# Substitutions in a nanobody against a PqqD family chaperone

The target is a lasso peptide biosynthesis PqqD family chaperone from Nocardiopsis alba: MEFIDDTSIISTETEDGIVLLDQRKGVYWHLNGTAAEILRSLREDGDRDVAVAEIRDRYGIDESRARNDVEDLIRSLESVGVLRR

The starting nanobody is: QVQLQESGGGLVQAGGSLRLSCAASGSPVIDLIVGWYRQAPGKQRELVAVILLQITGYADSVKGRFTISRDNAKNTVYLQMDSLRPEDTAVYYCNARDPDDSDDTYWGQGTQVTVSS

Predicted complex (target, then binder):
């Protein structure tokens, strides 16, 4: 799993989460709540299983729900061209 | 099959607000990339806002003025439009597509938004 080069996607922390600017498309993406926390974990470690464990522990939810949330975010980011592979 | 029905368009004075609704059937909106596009006379259709799971995206031209949101219980996506300007005048279209099958997209029939100066 690999983030697209930062010359195309600019990431900024905000008070409500994370904003990703896609400079090629002229669109920005706003991640808040759990999505922002998942993105932070993926950027630090690049491992979906680590992200699942961190989200499960942080929010006190079961592993299957945490895994669904992580997988859904990864799929979303791939769909919009932020992640490759 | 996914079907989309827009509502909420109309005539509004500059600086005013409108909320557009896109009611979906045939698939839960949580499973789809749902977006709002607009087309002004003589111009190409352009992306305005899009929502997928907890990710929202906006064109620079509407940044800070429009908010896209989703109500899963009503299977409906909304576009809250604040601080409207005459240049926001367009037909607004709801669009949905499957994130795993980008060639299958669904469009609503559009709702007219007219912002008078």
């Amino acid at each position: 799993m690999e983030f697209i080069d930062d010359t195309s996607i600019i990431s900024t922390e905000t008070e409500d989460g994370i904003v990703l600017l896609d400079q090629r498309k002229g669109v920005y993406w706003h991640l808040n709540g759990t999505a922002a926390e998942i993105l932070r974990s993926l950027r630090e470690d690049g491992d979906r299983d680590v992200a699942v464990a961190e989200i499960r522990d942080r929010y006190g939810i079961d592993e299957s729900r945490a895994r669904n949330d992580v997988e859904d975010l990864i799929r979303s980011l791939e769909s919009v061209g932020v992640l490759r592979r | 099959q996914v079907q989309l029905q827009e509502s909420g368009g109309g005539l509004v004075q500059a600086g005013g607000s409108l909320r557009l609704s896109c009611a979906a059937s045939g698939s839960p909106v949580i499973d789809l990339i749902v977006g709002w596009y607009r087309q002004a006379p003589g111009k190409q259709r352009e992306l305005v806002a899009v929502i997928l799971l907890q990710i929202t995206g906006y064109a620079d031209s509407v940044k800070g003025r429009f908010t896209i949101s989703r109500d899963n219980a009503k299977n409906t996506v909304y576009l809250q439009m604040d601080s409207l300007r005459p240049e926001d005048t367009a037909v607004y279209y709801c669009n949905a597509r499957d994130p795993d099958d980008s060639d299958d997209t669904y469009w609503g029939q559009g709702t007219q938004v007219t912002v008078s100066s």

The site combines a target strand, Gly26 to Leu31, with helical residues including Ala35, Leu73, Ser76 and Ser79. The nanobody's CDR2 initially lies along the strand, its Thr56 and Tyr58 forming backbone hydrogen bonds with target His30 and Tyr28. Numbering is sequential along each chain, with no antibody scheme.

All structures and binding effects here are computed predictions, not laboratory measurements.

## 1. What does S102P do in CDR3?

Result: The substitution is predicted to be neutral. Neither serine nor proline keeps a steady contact with the target, so the starting design remains the current lead.

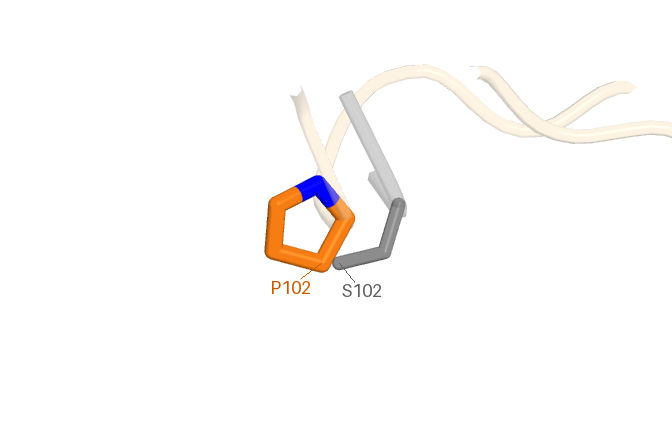
S102P has no target residue near enough to draw; close-ups show old side chains in gray, new ones in orange and target residues in blue. The close-ups each come from a single predicted structure, whose polar contacts are dashed; the text follows the consensus of the predictions, so the two can differ.

## 2. How does I33V in CDR1 fare?

Result: The mutant comes out behind in the prediction and is dropped. Ile33 only grazes target Ser79, and with the shorter valine the complex cannot be modelled reliably. So faint a contact does not explain the loss.

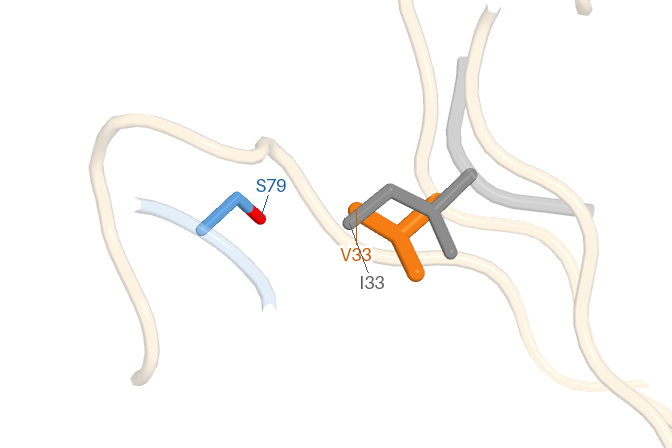
I33V beside target Ser79.

## 3. What follows from Q54S in CDR2?

Result: Predicted affinity is far lower, and the mutant is set aside. Gln54 rests against target Ala35, while the serine version has no dependable placement. Serine may be too small to supply that packing.

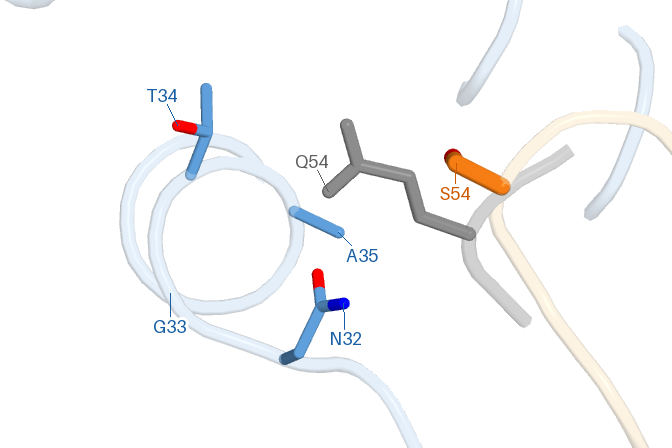
Q54S with target Asn32, Gly33, Thr34 and Ala35.

## 4. What do L52V, Q54T and Y58E do together in CDR2?

Result: The mutant is predicted to bind better and becomes the current lead. Leu52 sat against target Ser76, whereas valine lightly brushes Ser76, Ser79 and Val80. Thr54 trades glutamine's Ala35 contact for a backbone hydrogen bond to Ser76. Glu58 keeps the backbone pairing with target Tyr28 and also lies against His30 and hydrogen-bonds to it, a natural match of carboxylate and imidazole.

Elsewhere, binder Ile33 settles against Ser79, and Ile55 loses its packing with target Leu73 and Leu77. No single substitution can be credited from this mutant.

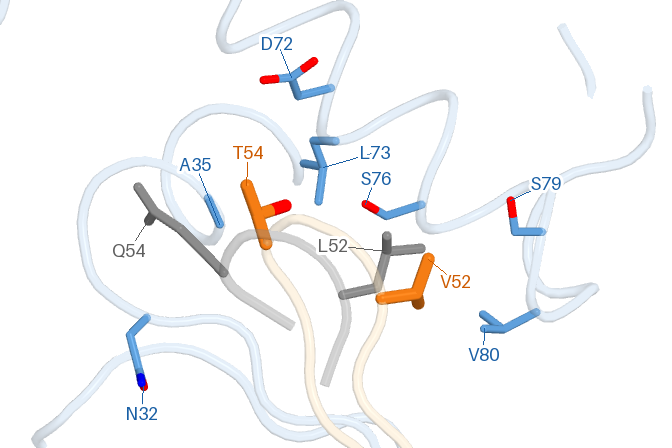
Q54T and L52V near target Ala35, Leu73, Ser76, Ser79 and Val80.

## 5. What is the effect of T54G?

Result: This is a predicted loss, so Thr54 stays. The backbone hydrogen bond to target Ser76 gives way to glancing contacts with His30, Asn32 and Ser76, and binder Ile33 eases off Ser79. Glycine's flexibility may loosen a loop that threonine helps to hold.

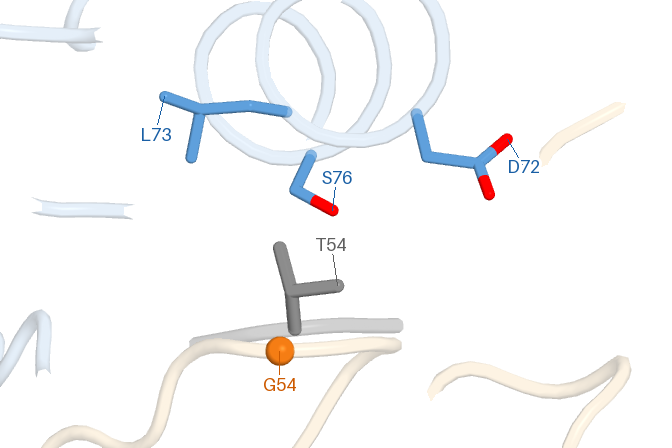
T54G with target Asp72, Leu73 and Ser76.

## 6. How does T56L in CDR2 compare?

Result: It is predicted to be deleterious and is not kept. Leucine preserves the backbone bond to target His30, and binder Val52 even gains contact with Val80, so the contacts do not account for the loss. Threonine's preference for extended strands may matter.

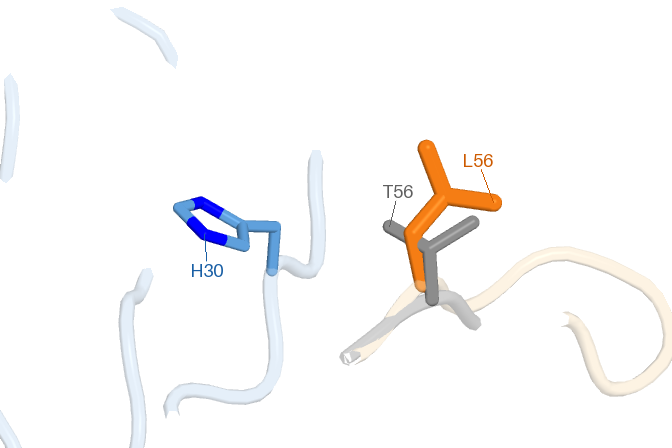
T56L next to target His30.

## 7. What happens with A59V in CDR2?

Result: The mutant comes out ahead in the prediction and takes over as the current lead. Alanine skims target Gly26, and valine reaches Val27 too, though still lightly. A little more nonpolar surface beside the strand may help. Binder Ile33 loses its packing with Ser79, so that contact appears dispensable.

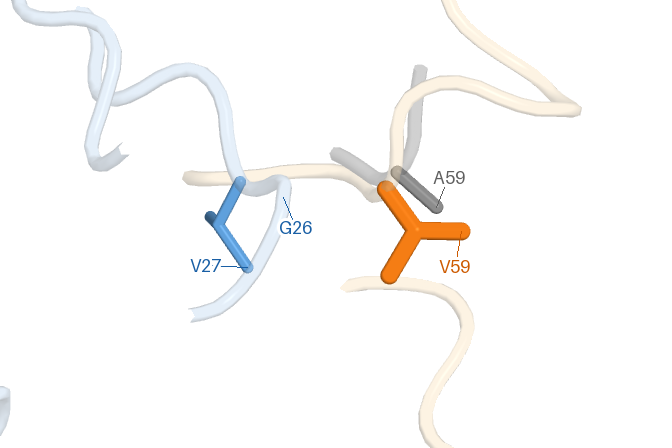
A59V alongside target Gly26 and Val27.

## 8. What does L53G bring to CDR2?

Result: Predicted affinity is higher, and Gly53 is carried forward. In the current lead, leucine makes only marginal contact with target Asp72 and Ser76. Glycine just grazes Ser76, and binder Ile33 returns to Ser79. Removing a greasy side chain from polar surroundings, or freeing the backbone to turn, could explain the gain.

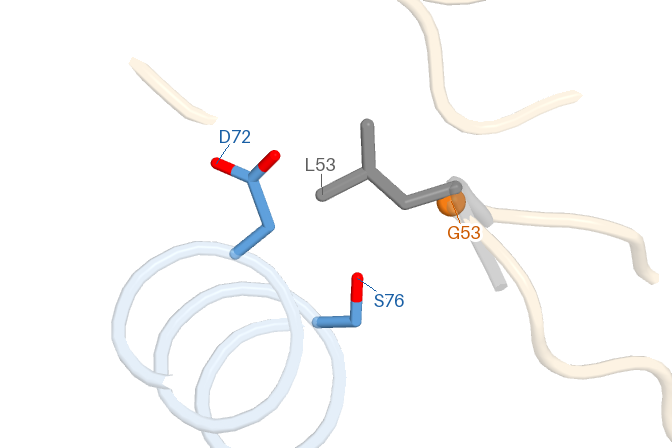
L53G near target Asp72 and Ser76.

## 9. How does S102P behave in the current lead?

Result: The prediction is again essentially unchanged, and serine stays. Neither side chain engages the target steadily.

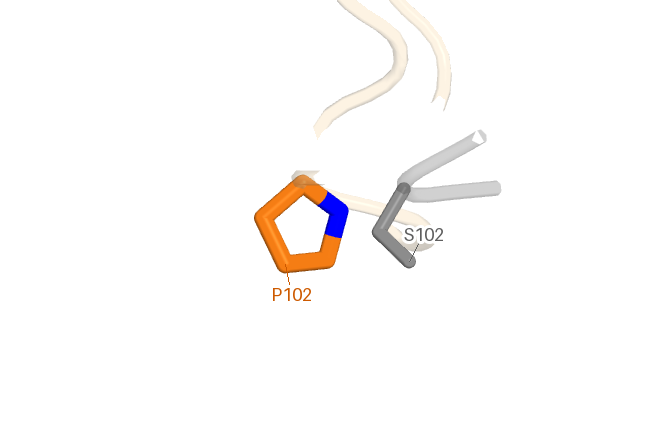
S102P, with no target residue within drawing range.

## 10. What does I30K do in CDR1?

Result: It is predicted to be neutral and is not adopted. Neither isoleucine nor lysine has a lasting target contact, which probably explains why adding a charge matters so little.

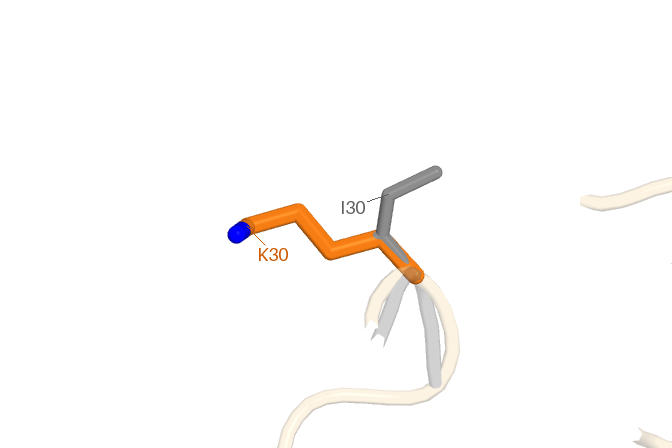
I30K, with no target residue close enough to show.

## 11. How does I55Q in CDR2 fare?

Result: The mutant is predicted to bind far worse and is discarded. Ile55 nestles against target Trp29, Leu31 and Ser76, between strand and helix. With glutamine, no reliable binding arrangement emerges. A polar amide probably suits this largely hydrophobic groove poorly.

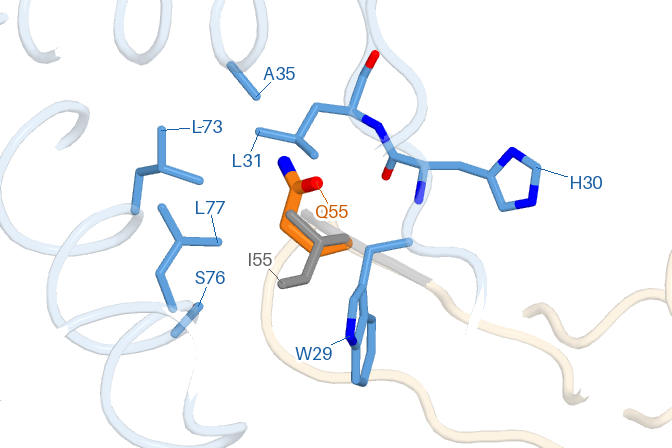
I55Q laid onto the earlier design's pose, with target Trp29, Leu31, Leu73, Ser76 and Leu77.

## 12. What follows from G57T in CDR2?

Result: A large predicted loss leaves Gly57 in place. Glycine lies in light contact with target Val27, Tyr28 and Trp29, between the two binder residues that pair with the strand. The threonine mutant cannot be placed with confidence, suggesting there is little room for a branched side chain.

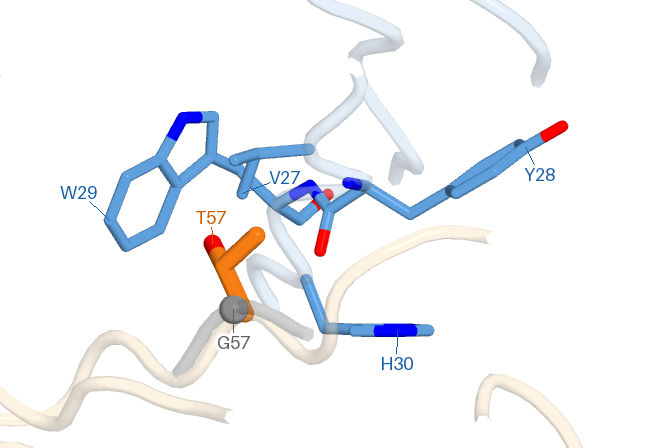
G57T laid onto the earlier design's pose, with target Val27 to His30.

## 13. What is the effect of V52L?

Result: Restoring the original leucine is predicted to be deleterious, so valine stays. Both residues sit against target Ser76, but binder Ile33 loses its hold on Ser79 with leucine. Tested alone here, the smaller valine is favored, perhaps because it fits the helix face more closely.

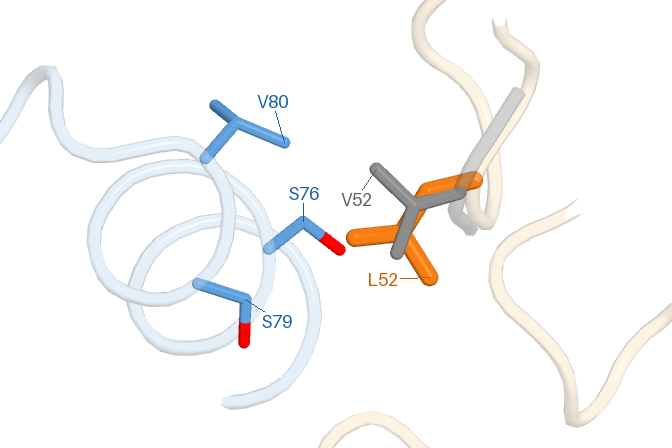
V52L with target Ser76, Ser79 and Val80.

## 14. How does T56L behave in the current lead?

Result: It again comes out behind in the prediction, and threonine is retained. The backbone bond to target His30 survives, while binder Ile33 slips from Ser79. Two losses with that bond intact suggest that the side chain itself matters.

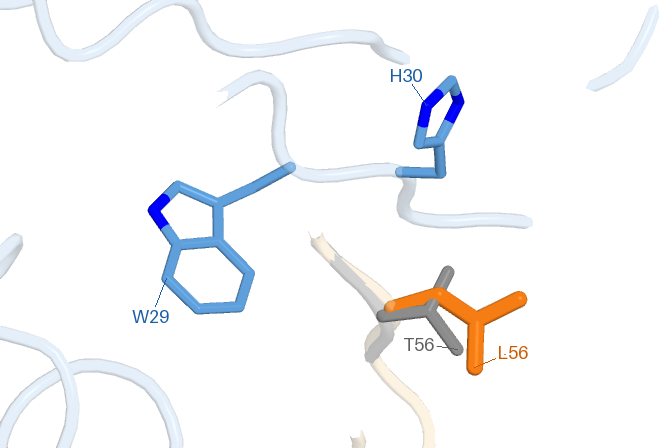
T56L beside target Trp29 and His30.

## 15. What happens with I55W?

Result: Predicted affinity is far lower, and Ile55 stays. The nanobody shifts position, with tryptophan meeting target Ile10, Ser11, Thr12, Val19 and Leu21 instead of Trp29, Leu31 and Ser76. Binder Val52 also leaves Ser76, and Lys63 leaves Tyr28. The indole is probably too bulky for the groove.

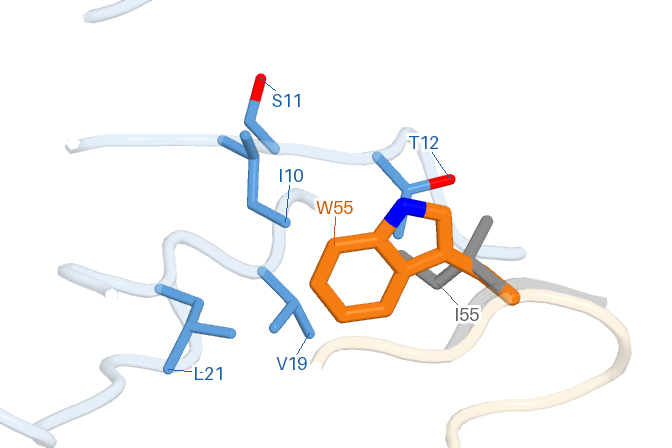
I55W with the old binder laid onto the new pose, near target Ile10, Ser11, Thr12, Val19 and Leu21.

## 16. How does I33V behave in the current lead?

Result: This time it is a predicted gain, and the mutant becomes the current lead. Isoleucine presses against target Ser79, while valine lightly touches Ser79 and Val80. These contacts do not explain the reversal from mutant 2, but the CDR2 substitutions made since may have changed which size fits.

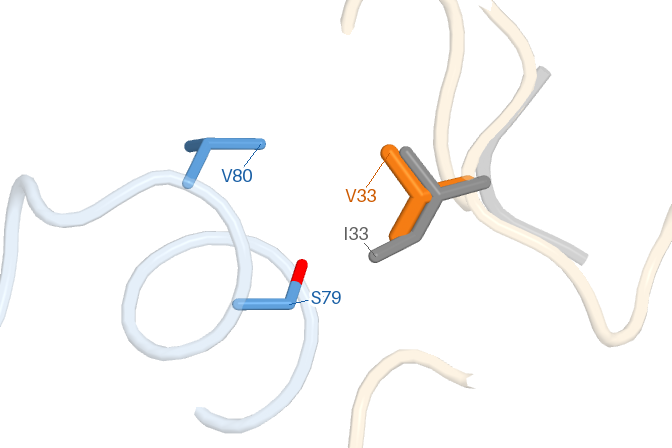
I33V near target Ser79 and Val80.

## 17. What do V50P, T54V and V59D do together in CDR2?

Result: The mutant comes out far behind in the prediction and is dropped. Pro50 retains valine's contact with target Trp29. Thr54 by now only brushes His30, Ala35 and Leu73, whereas Val54 lies against Asp72 and Leu73 and makes a backbone hydrogen bond to Ser76. Asp59 skims Lys25 and Gly26 in place of Gly26 and Val27.

Binder Val52 gains contact with Trp29 and Val80 and a backbone bond to Ser76. In CDR3, however, Arg97 loses its hydrogen bond to the target Ser79 backbone, and Asp100 its salt bridge with Arg75. These losses may outweigh the added packing, though no one substitution can be blamed.

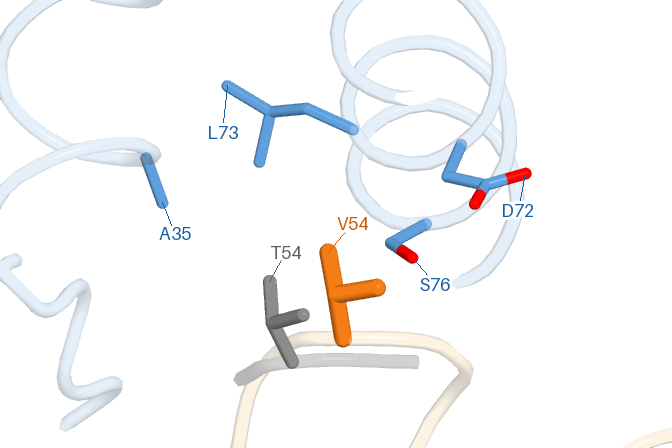
T54V with target Ala35, Asp72, Leu73 and Ser76.

## The resulting design

The best design overall is mutant 16, which carries I33V, L52V, L53G, Q54T, Y58E and A59V. It is predicted to bind far better than the start, with a confidently modelled interface.

Its sequence is: QVQLQESGGGLVQAGGSLRLSCAASGSPVIDLVVGWYRQAPGKQRELVAVIVGTITGEVDSVKGRFTISRDNAKNTVYLQMDSLRPEDTAVYYCNARDPDDSDDTYWGQGTQVTVSS

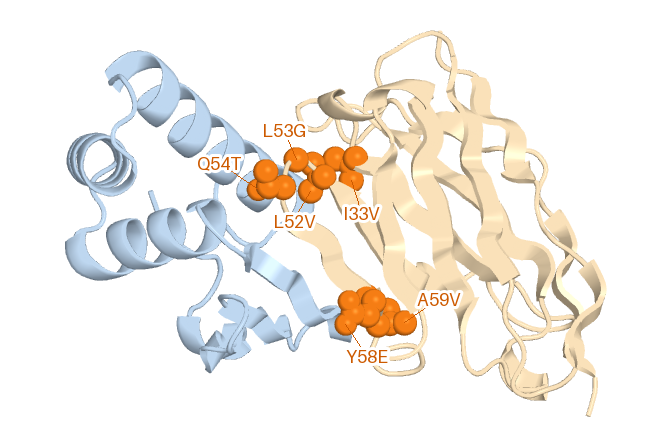
The final complex, with the target pale blue, the binder pale orange and side chains that differ from the start as orange spheres.

## What does this target want from a binder?

The predictions favor a CDR2 that pairs with the target strand, through backbone bonds from Thr56 to His30 and Glu58 to Tyr28, with glycine between them and valine at 59. Glu58 also engages the His30 side chain, although its benefit is never isolated. The groove by target Trp29 and Leu31 favors a medium-sized aliphatic residue, Ile55, with binder Val50 also against Trp29.

Toward the helix, the predictions favor compact binder residues: Val52, Gly53, Thr54 and, only in the remodelled background, Val33. Around this core, binder Asp60 and Lys63 meet target Tyr28, Arg97 bonds to the Ser79 backbone, Pro99 makes a backbone bond to Arg85, and Asp100 pairs with Arg75.

The predictions disfavor glutamine or tryptophan at binder position 55, threonine at 57, leucine at 52 or 56, and serine or glycine at 54. The substitutions tried at 30 and 102, which lack steady target contact, make little predicted difference.